Interviewer: The target is a phage tail protein from Burkholderiaceae, with this sequence: MRAQATGKRLAVKDRVPIAVDPPPPTRAELANAKRAQRDAALKATDWLVSRHQDEQLLGDGTTLTADQFATLLRYRQSLREASDLPGWPNAELPSPPPFAGAQPVATV

The starting nanobody, numbered sequentially along its chain, is: QVQLVESGGGLVQAGGSLRLSCAASGSISGIFLTGWYRQAPGKQRELVAAIYSGGGTEYADSVKGRFTLSRDNAKNTVYLQMNSLKPEDTAVYYCNVLGAREYWGQGTQVTVSS

Backbone model:
Amino acid sequence: MRAQATGKRLAVKDRVPIAVDPPPPTRAELANAKRAQRDAALKATDWLVSRHQDEQLLGDGTTLTADQFATLLRYRQSLREASDLPGWPNAELPSPPPFAGAQPVATV
Amino acid sequence: QVQLVESGGGLVQAGGSLRLSCAASGSISGIFLTGWYRQAPGKQRELVAAIYSGGGTEYADSVKGRFTLSRDNAKNTVYLQMNSLKPEDTAVYYCNVLGAREYWGQGTQVTVSS
Repeated sequence: MRAQATGKRLAVKDRVPIAVDPPPPTRAELANAKRAQRDAALKATDWLVSRHQDEQLLGDGTTLTADQFATLLRYRQSLREASDLPGWPNAELPSPPPFAGAQPVATV
Repeated sequence: QVQLVESGGGLVQAGGSLRLSCAASGSISGIFLTGWYRQAPGKQRELVAAIYSGGGTEYADSVKGRFTLSRDNAKNTVYLQMNSLKPEDTAVYYCNVLGAREYWGQGTQVTVSS
């Protein structure tokens, strides 16, 4: 089970099990993983769009400003268009705006 | 291929008024927000006024009470009435429609002399 903790696969060399790095993902596998990341990012922000639209219709003020809402919508559109980015599927997806419940920072 | 065409910019003295128009060449579906941005030389583009599909409006603090956004859906046109203009309102003004797709106008210059 030790190879599992490092992301390595078990293999056999000279009748002795060894841990090796997995083969690099294919372009198709990278693209599928990137689409899954994109879909999750869209899903993670759906509630912000719904909340803003509800608040706007109620007319009692909104949590996001119109400018923040526009920024959110542009972020979501950039995710939908990610396959048009140079370097797809290797390029990183756009980052969410800070008010969208930003992804965990790499620091503690 | 919908295009946004702005008009109504120009040179005006401080305290004066201008009315900007933004006409779409066809219907745009799925609109969340329509509005005006402005960009002064050396500054970032900022949202000035916006109208939601349901009719609610929002204004930048710097223009509240002076600028009024209105919409004529039959003409696919939005208007920005700019009153009590100040030199700091000098900028290129851009119409923006944000929906299923995003559309920008080419920009219209507004210059307010003191």

Designer: All the structures and changes in binding here are computed predictions, unconfirmed by measurement.

Interviewer: Is Glu58Asp/Leu98Asp neutral as far as binding goes?

Designer: No, it's predicted to be highly detrimental. In the starting binder, Glu58 in CDR2 rests against the target's Thr65 and Ala66 and hydrogen-bonds to the Ala66 backbone, while Leu98 in CDR3 lies on the target's Ala70 and Leu73. The candidate has no reliable pose. Shortening one side chain and putting a charge against a hydrophobic patch could both hurt.

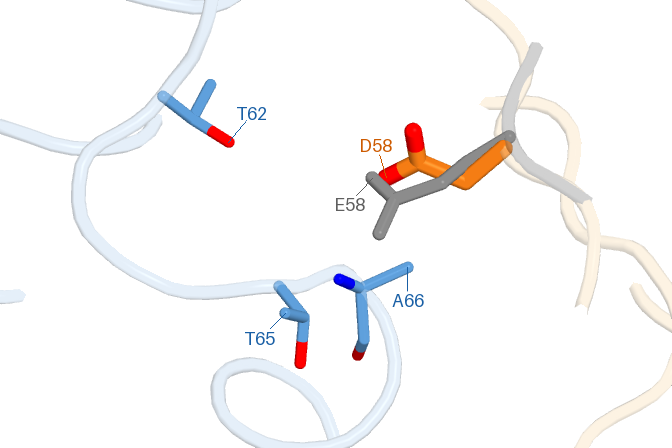
Glu58Asp overlaid on the earlier pose near target Thr62, Thr65 and Ala66, with the old side chain gray, the new one orange and target residues blue. Only one of the repeated predictions is pictured each time, with dashes for its possible hydrogen bonds; the text counts only contacts that most of the models share.

Interviewer: How would Ala50Val/Gly54Arg/Asn96Tyr/Leu98Ile change engagement with the target?

Designer: It weakens predicted engagement greatly, leaving the binder's position uncertain. In CDR2, Ala50 only grazes the target's Ala66, and Gly54 has no lasting contact. In CDR3, Asn96 hydrogen-bonds to the target's Arg74. A bulky tyrosine might disrupt that bond, but any of the four mutations could be responsible.

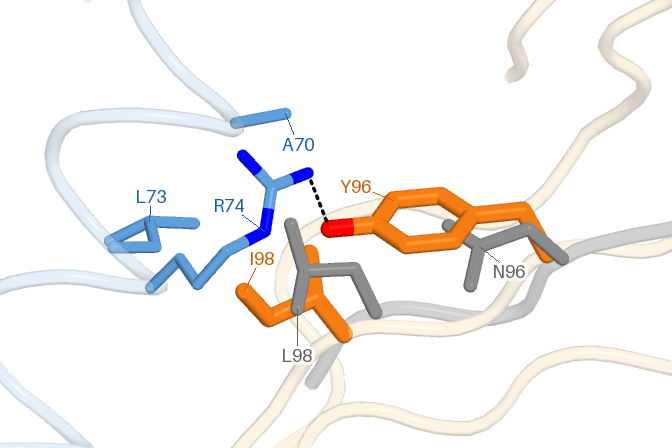
Leu98Ile and Asn96Tyr beside target Ala70, Leu73 and Arg74.

Interviewer: Does Tyr52Phe/Leu98Phe make a better or a worse binder?

Designer: A better one in the predictions, so it becomes the best design so far. The binder's Tyr52 in CDR2 hydrogen-bonds to the target's His52 and touches Gln56, Ala66 and Phe69. Without the hydroxyl, the ring settles on the target's hydrophobic Phe69, Ala70 and Leu73. Phe98 covers the target's Leu73, Arg74 and Gln77.

As the pose shifts, the binder's Glu58 trades its backbone bond for hydrogen bonds to the target's His52 and Gln56, and Phe32 in CDR1 reaches the target's Gln77. The rings seem to suit this helical surface, though I can't divide the credit.

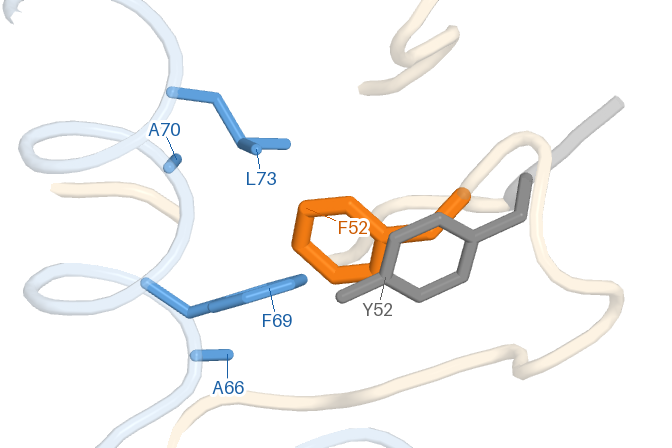
Tyr52Phe with the old binder overlaid on the new pose, near target Ala66, Phe69, Ala70 and Leu73.

Interviewer: Is Glu102Asp a neutral change?

Designer: No, it's predicted to be beneficial, and it carries forward. This CDR3 residue forms a salt bridge with the target's Arg74 both before and after. The shorter aspartate may hold that bridge with less flexibility to give up, but the contacts themselves don't explain the gain.

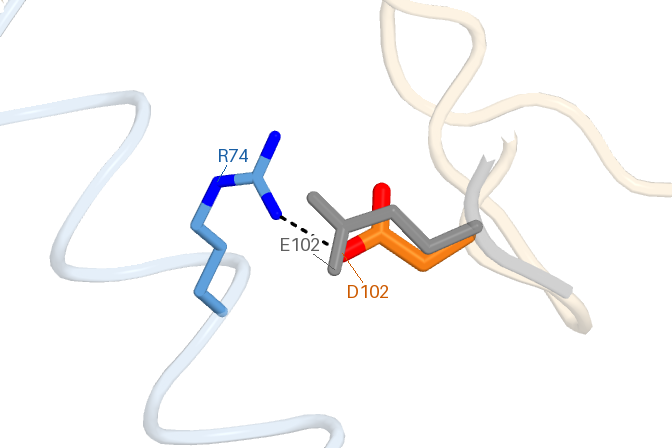
Glu102Asp beside target Arg74.

Interviewer: What does Leu33Met/Tyr59Arg do to engagement?

Designer: It weakens it sharply in the model. Binder residue 33 in CDR1 sits against the target's Ala70 either way, and residue 59 in CDR2 still just brushes the target's Ala66. Nothing in those contacts accounts for the drop.

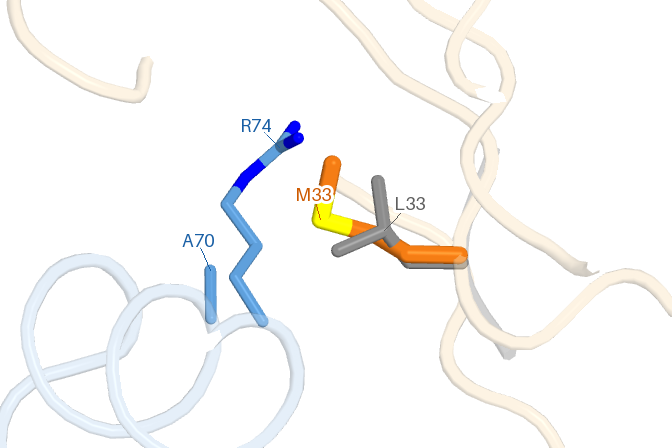
Leu33Met near target Ala70 and Arg74.

Interviewer: Is the binder better or worse with Asn96Gln/Phe98Gly/Gly99Asp/Ala100His?

Designer: Much worse, by prediction, with no dependable pose. This rewrite of CDR3 lengthens a hydrogen-bond partner of the target's Arg74 and removes the ring covering Leu73, Arg74 and Gln77. The binder's Gly99 and Ala100 only skim the target, so losing the ring is a plausible cause, though an unproven one.

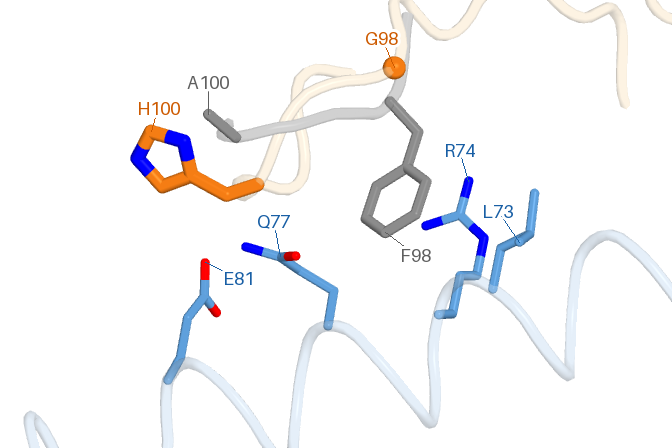
Phe98Gly and Ala100His overlaid on the earlier pose, near target Leu73, Arg74, Gln77 and Glu81.

Interviewer: Is Ala100Pro neutral for binding?

Designer: No, it's computed to be detrimental. Both residues make only glancing contact with the target's Gln77 and Glu81. Proline restricts the backbone and lacks an amide hydrogen, so I suspect an effect on the shape of CDR3.

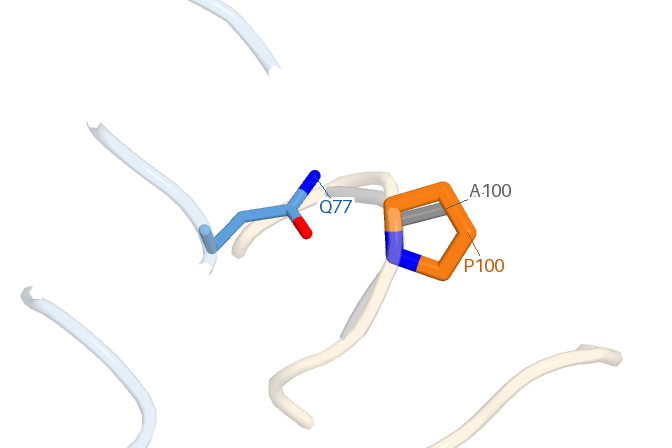
Ala100Pro beside target Gln77.

Interviewer: How does Glu58Asp/Phe98Asp affect engagement?

Designer: Predicted engagement falls steeply, and no credible pose emerges. The binder's Glu58 now bonds to the target's His52 and Gln56, which a shorter acid may struggle to reach. Asp98 also replaces a broad nonpolar face with a small charged group. These same two aspartates fare badly in the starting design, again as a pair.

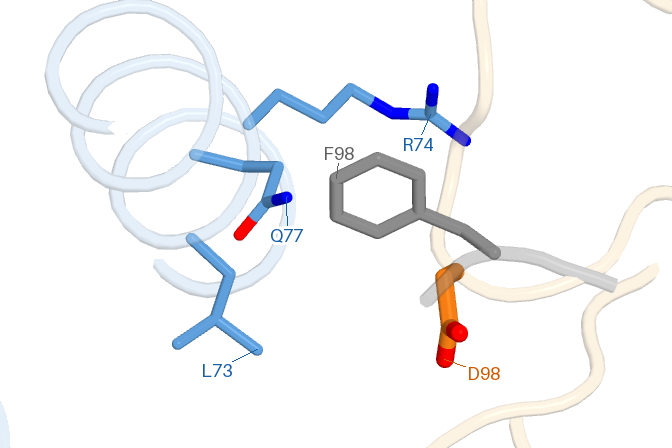
Phe98Asp overlaid on the earlier pose, near target Leu73, Arg74 and Gln77.

Interviewer: Would Glu58Asn/Gly99Gln give a better or a worse binder?

Designer: A far worse one, the model says. The binder's Asn58 bonds to the target's Ala66 backbone instead of His52 and Gln56, and Gln99 finds no stable partner. The pose moves, taking the binder's Phe52 off the target's Phe69 and breaking a backbone hydrogen bond between framework Leu47 and the target's Asp67. New CDR1 contacts with the target's Leu73 and Arg74 apparently don't compensate.

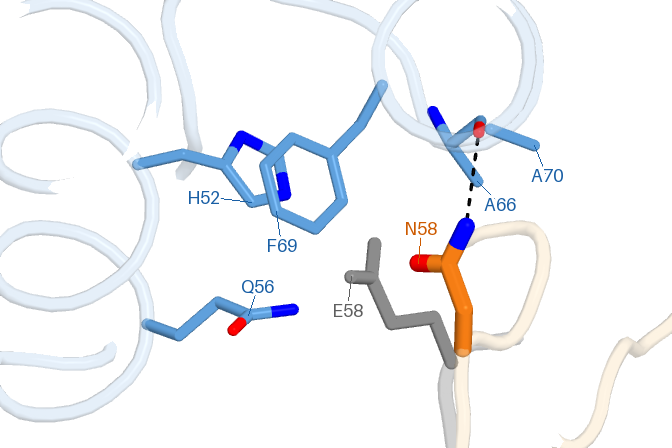
Glu58Asn with the old binder overlaid on the new pose, near target His52, Gln56, Ala66, Phe69 and Ala70.

Interviewer: Does Phe32Asp/Phe52Lys leave binding unchanged?

Designer: No, it's expected to be very detrimental, and the complex can't be modelled with confidence. The binder loses one ring against the target's Gln77 and another against Phe69, Ala70 and Leu73. Charged groups are costly to strip of water, so they probably make poor substitutes, especially on that hydrophobic patch.

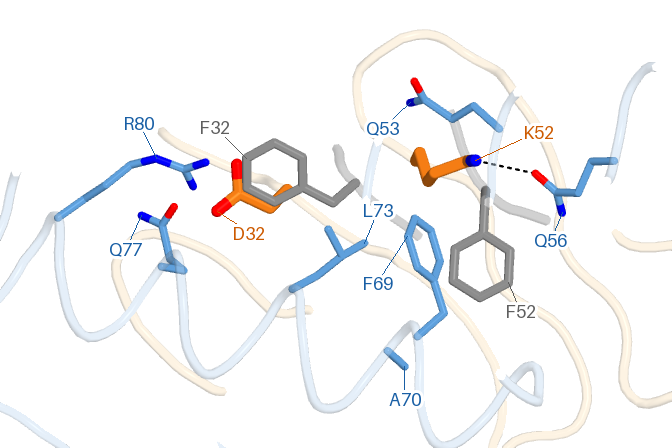
Phe52Lys and Phe32Asp near target Gln53, Gln56, Phe69, Ala70, Leu73, Gln77 and Arg80.

Interviewer: How would Phe98Arg/Gly99Lys alter engagement?

Designer: It greatly weakens modelled engagement, with no settled pose. The binder's Phe98 lies against the target's Arg74, and Gly99 is close to the target's Gln77. Two positive charges there may repel the arginine, on top of the lost aromatic packing.

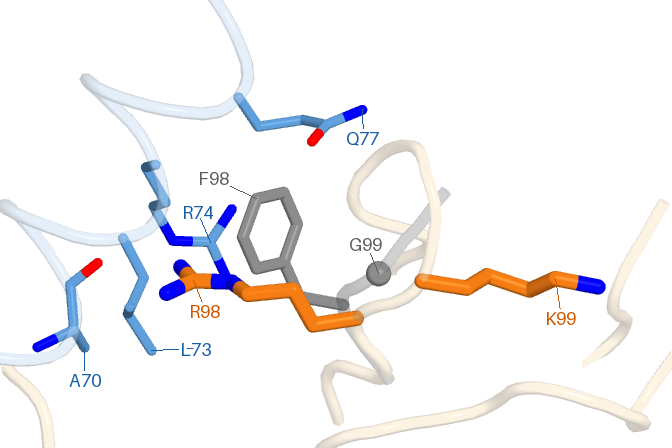
Phe98Arg and Gly99Lys overlaid on the earlier pose, near target Ala70, Leu73, Arg74 and Gln77.

Interviewer: Is Tyr59Leu/Asn96Gly a better or a worse binder?

Designer: Far worse in the predictions, which can't place it reliably. The binder's Tyr59 hardly meets the target's Ala66, whereas glycine at 96 removes the side chain that bonds to the target's Arg74. That seems the likelier cause, although the two aren't separated.

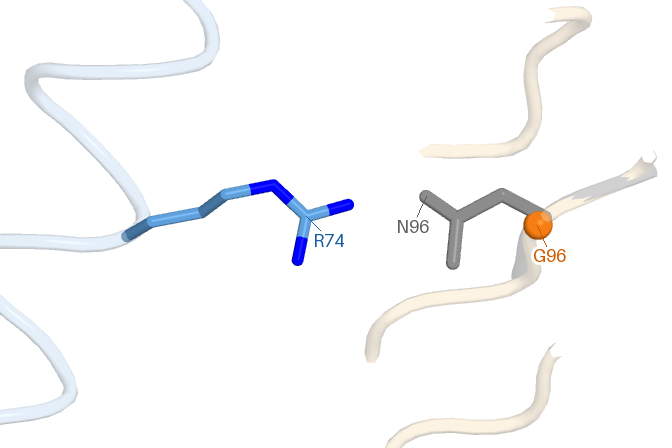
Asn96Gly overlaid on the earlier pose, beside target Arg74.

Interviewer: Is Leu33Met/Gly56Ser/Tyr59Arg/Ala100Ser neutral overall?

Designer: No, it's predicted to be beneficial, and this is now the best design so far. The binder's Met33 lies along the target's Arg74, where Leu33 touches Ala70. Ser56 in CDR2 has no persistent contact, while Arg59 and Ser100 merely graze the target's Ala66 and Glu81.

Elsewhere, the binder's Phe32 gains the target's Leu73, Glu58 takes over from Phe52 against the target's Phe69, and framework Tyr37 loses its hydrogen bond to the target's Arg74. Leu33Met/Tyr59Arg alone is predicted to be very harmful, so one or both serines change the result, perhaps by adjusting the loops.

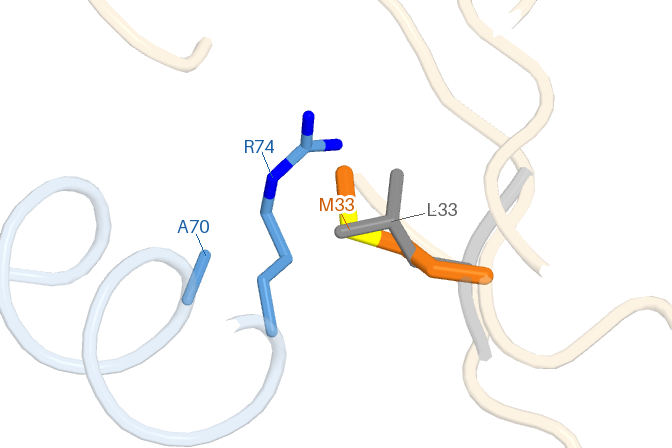
Leu33Met with the old binder overlaid on the new pose, near target Ala70 and Arg74.

Interviewer: What happens to engagement with Asn96Asp?

Designer: It's predicted to weaken greatly, even though the hydrogen bond to the target's Arg74 becomes a salt bridge. The pose shifts, and the binder's Phe32, Met33 and Glu58 lose their packing on the target's Leu73, Arg74 and Phe69, respectively. The binder's Asp102 already pairs with that arginine, so a second acid may disturb the arrangement more than it helps.

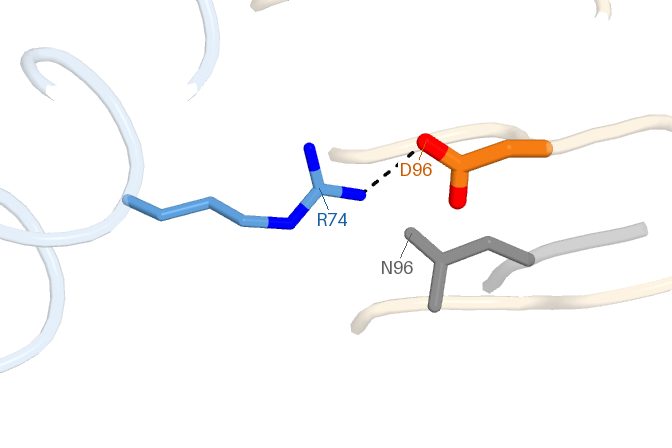
Asn96Asp beside target Arg74.

Interviewer: Does Gly30Lys/Glu58Arg make the binder better or worse?

Designer: Much worse, as computed, with no trustworthy pose. Gly30 in CDR1 is just within reach of the target's Glu81, so lysine might seem attractive. But arginine at binder position 58 reverses the charge and removes the oxygens that bond to the target's His52 and Gln56, which may outweigh any benefit.

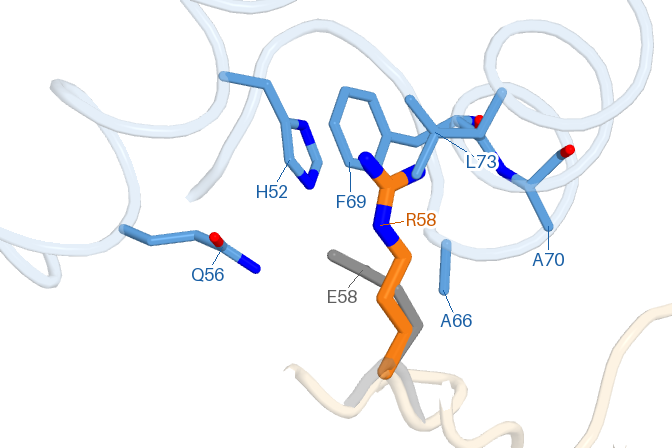
Glu58Arg overlaid on the earlier pose, near target His52, Gln56, Ala66, Phe69, Ala70 and Leu73.

Interviewer: Is Phe98Tyr/Gly99Phe a neutral pair of mutations?

Designer: No, the predicted harm is large, and the binder adopts a different pose. Its residue 98 leaves the target's Arg74 and Gln77 to rest on Pro94 and hydrogen-bond to the Ser95 backbone. Phe99 makes no consistent contact. The added hydroxyl or the bulk replacing glycine may not fit the previous arrangement.

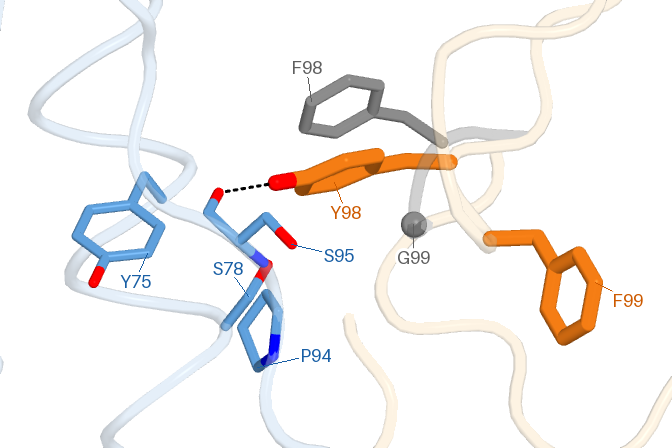
Phe98Tyr and Gly99Phe with the old binder overlaid on the new pose, near target Tyr75, Ser78, Pro94 and Ser95.

Interviewer: How would Phe52Trp/Arg59Tyr change engagement?

Designer: It weakens it drastically in the model, leaving the pose unresolved. The binder's Phe52 fits against the target's Ala70 and Leu73, where tryptophan may be too large. Residue 59 is peripheral, but restoring its tyrosine could also contribute.

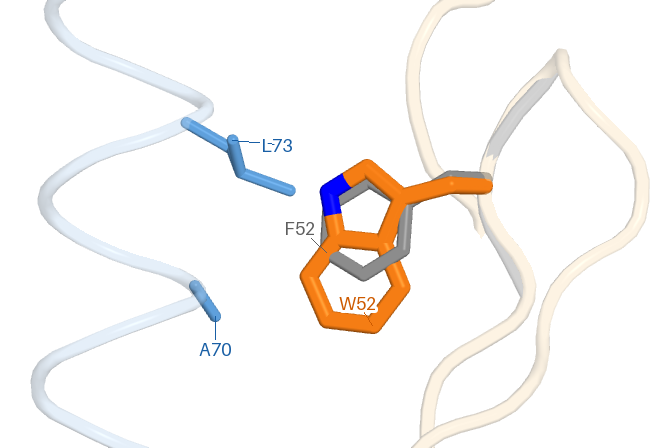
Phe52Trp overlaid on the earlier pose, near target Ala70 and Leu73.

Interviewer: Better or worse with Met33Leu/Phe52Tyr/Arg59Tyr/Phe98Leu?

Designer: Far worse, by prediction. These four reversions bring back much of the starting interface. The binder's Leu33 sits on the target's Ala66 and Ala70, Tyr52 bonds to the target's His52 again, Tyr59 makes no regular contact, and Leu98 touches the target's Ala70, Leu73 and Arg74. The binder's Tyr37 regains its bond to the target's Arg74, but Glu58 loses the target's His52 and Phe32 loses the target's Gln77. The arrangement with both phenylalanines appears preferable.

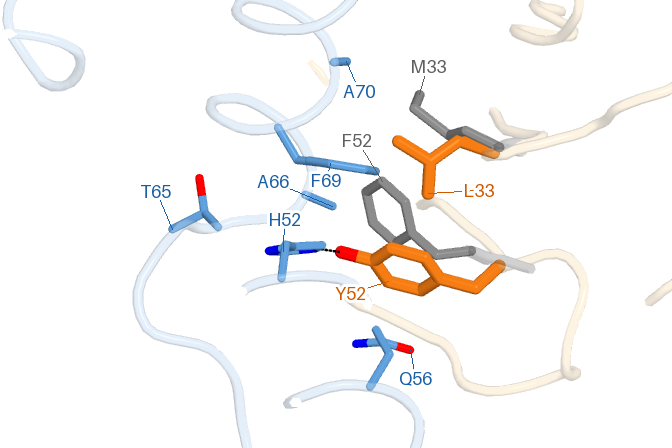
Phe52Tyr and Met33Leu with the old binder overlaid on the new pose, near target His52, Gln56, Thr65, Ala66, Phe69 and Ala70.

Interviewer: Is Asn96Glu/Phe98Asn neutral as far as binding goes?

Designer: No, it's predicted to be severely detrimental, without a convincing pose. Like aspartate, glutamate at 96 adds another acid near the target's Arg74, while the small, polar Asn98 probably can't replace a ring against the target's Arg74 and Gln77.

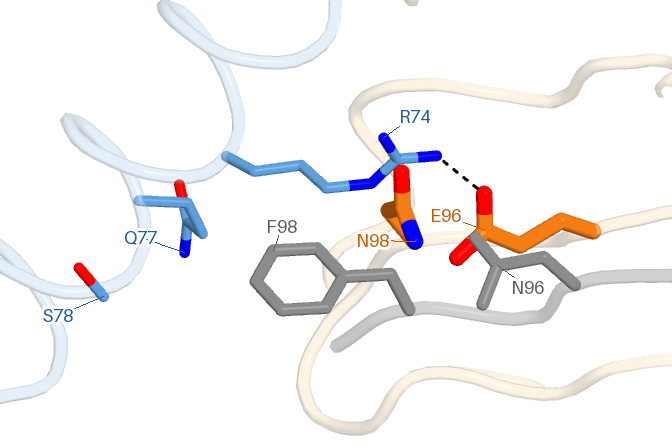
Phe98Asn and Asn96Glu near target Arg74, Gln77 and Ser78.

Interviewer: Which design comes out best overall?

Designer: The one carrying Leu33Met/Tyr52Phe/Gly56Ser/Tyr59Arg/Leu98Phe/Ala100Ser/Glu102Asp. It has a confidently modelled interface and is predicted to bind far better than the start.

Its sequence is: QVQLVESGGGLVQAGGSLRLSCAASGSISGIFMTGWYRQAPGKQRELVAAIFSGGSTERADSVKGRFTLSRDNAKNTVYLQMNSLKPEDTAVYYCNVFGSRDYWGQGTQVTVSS

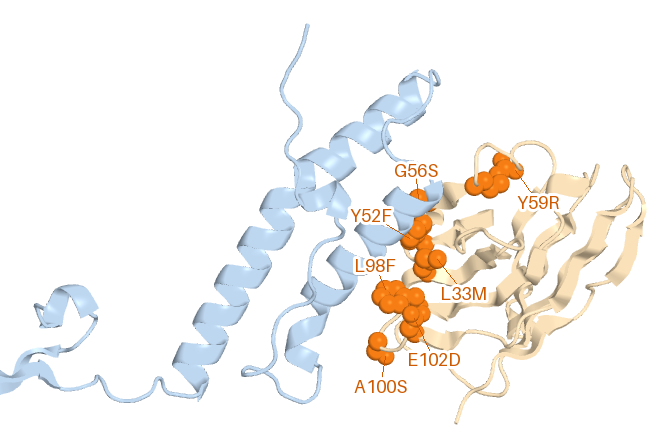
The whole final complex, with the target pale blue, the binder pale orange and side chains that differ from the start as orange spheres.

Interviewer: What does this target want from a binder?

Designer: The predictions favor nonpolar packing along its helical face, supported by well-placed polar bonds. The binder's Phe52 covers the target's Ala70 and Leu73, Phe32 covers Leu73 and Gln77, and Phe98 covers Arg74 and Gln77. Framework Leu47 rests on the target's Ala66 and Asp67, with a backbone hydrogen bond to the latter.

At the target's Arg74, the favored partners are a short acid at binder position 102 and a neutral asparagine at 96, with Met33 alongside. The target's His52 and Gln56 pair with the binder's Glu58, whose length and charge both seem useful. Met33 and Arg59 are favored only in the company of Ser56 and Ser100.

The predictions argue against a second acid at 96 and proline at 100. Candidates that replace the phenylalanines, Glu58 or Gly99 also fare badly, though those mutations always come in combination, so their individual costs remain uncertain.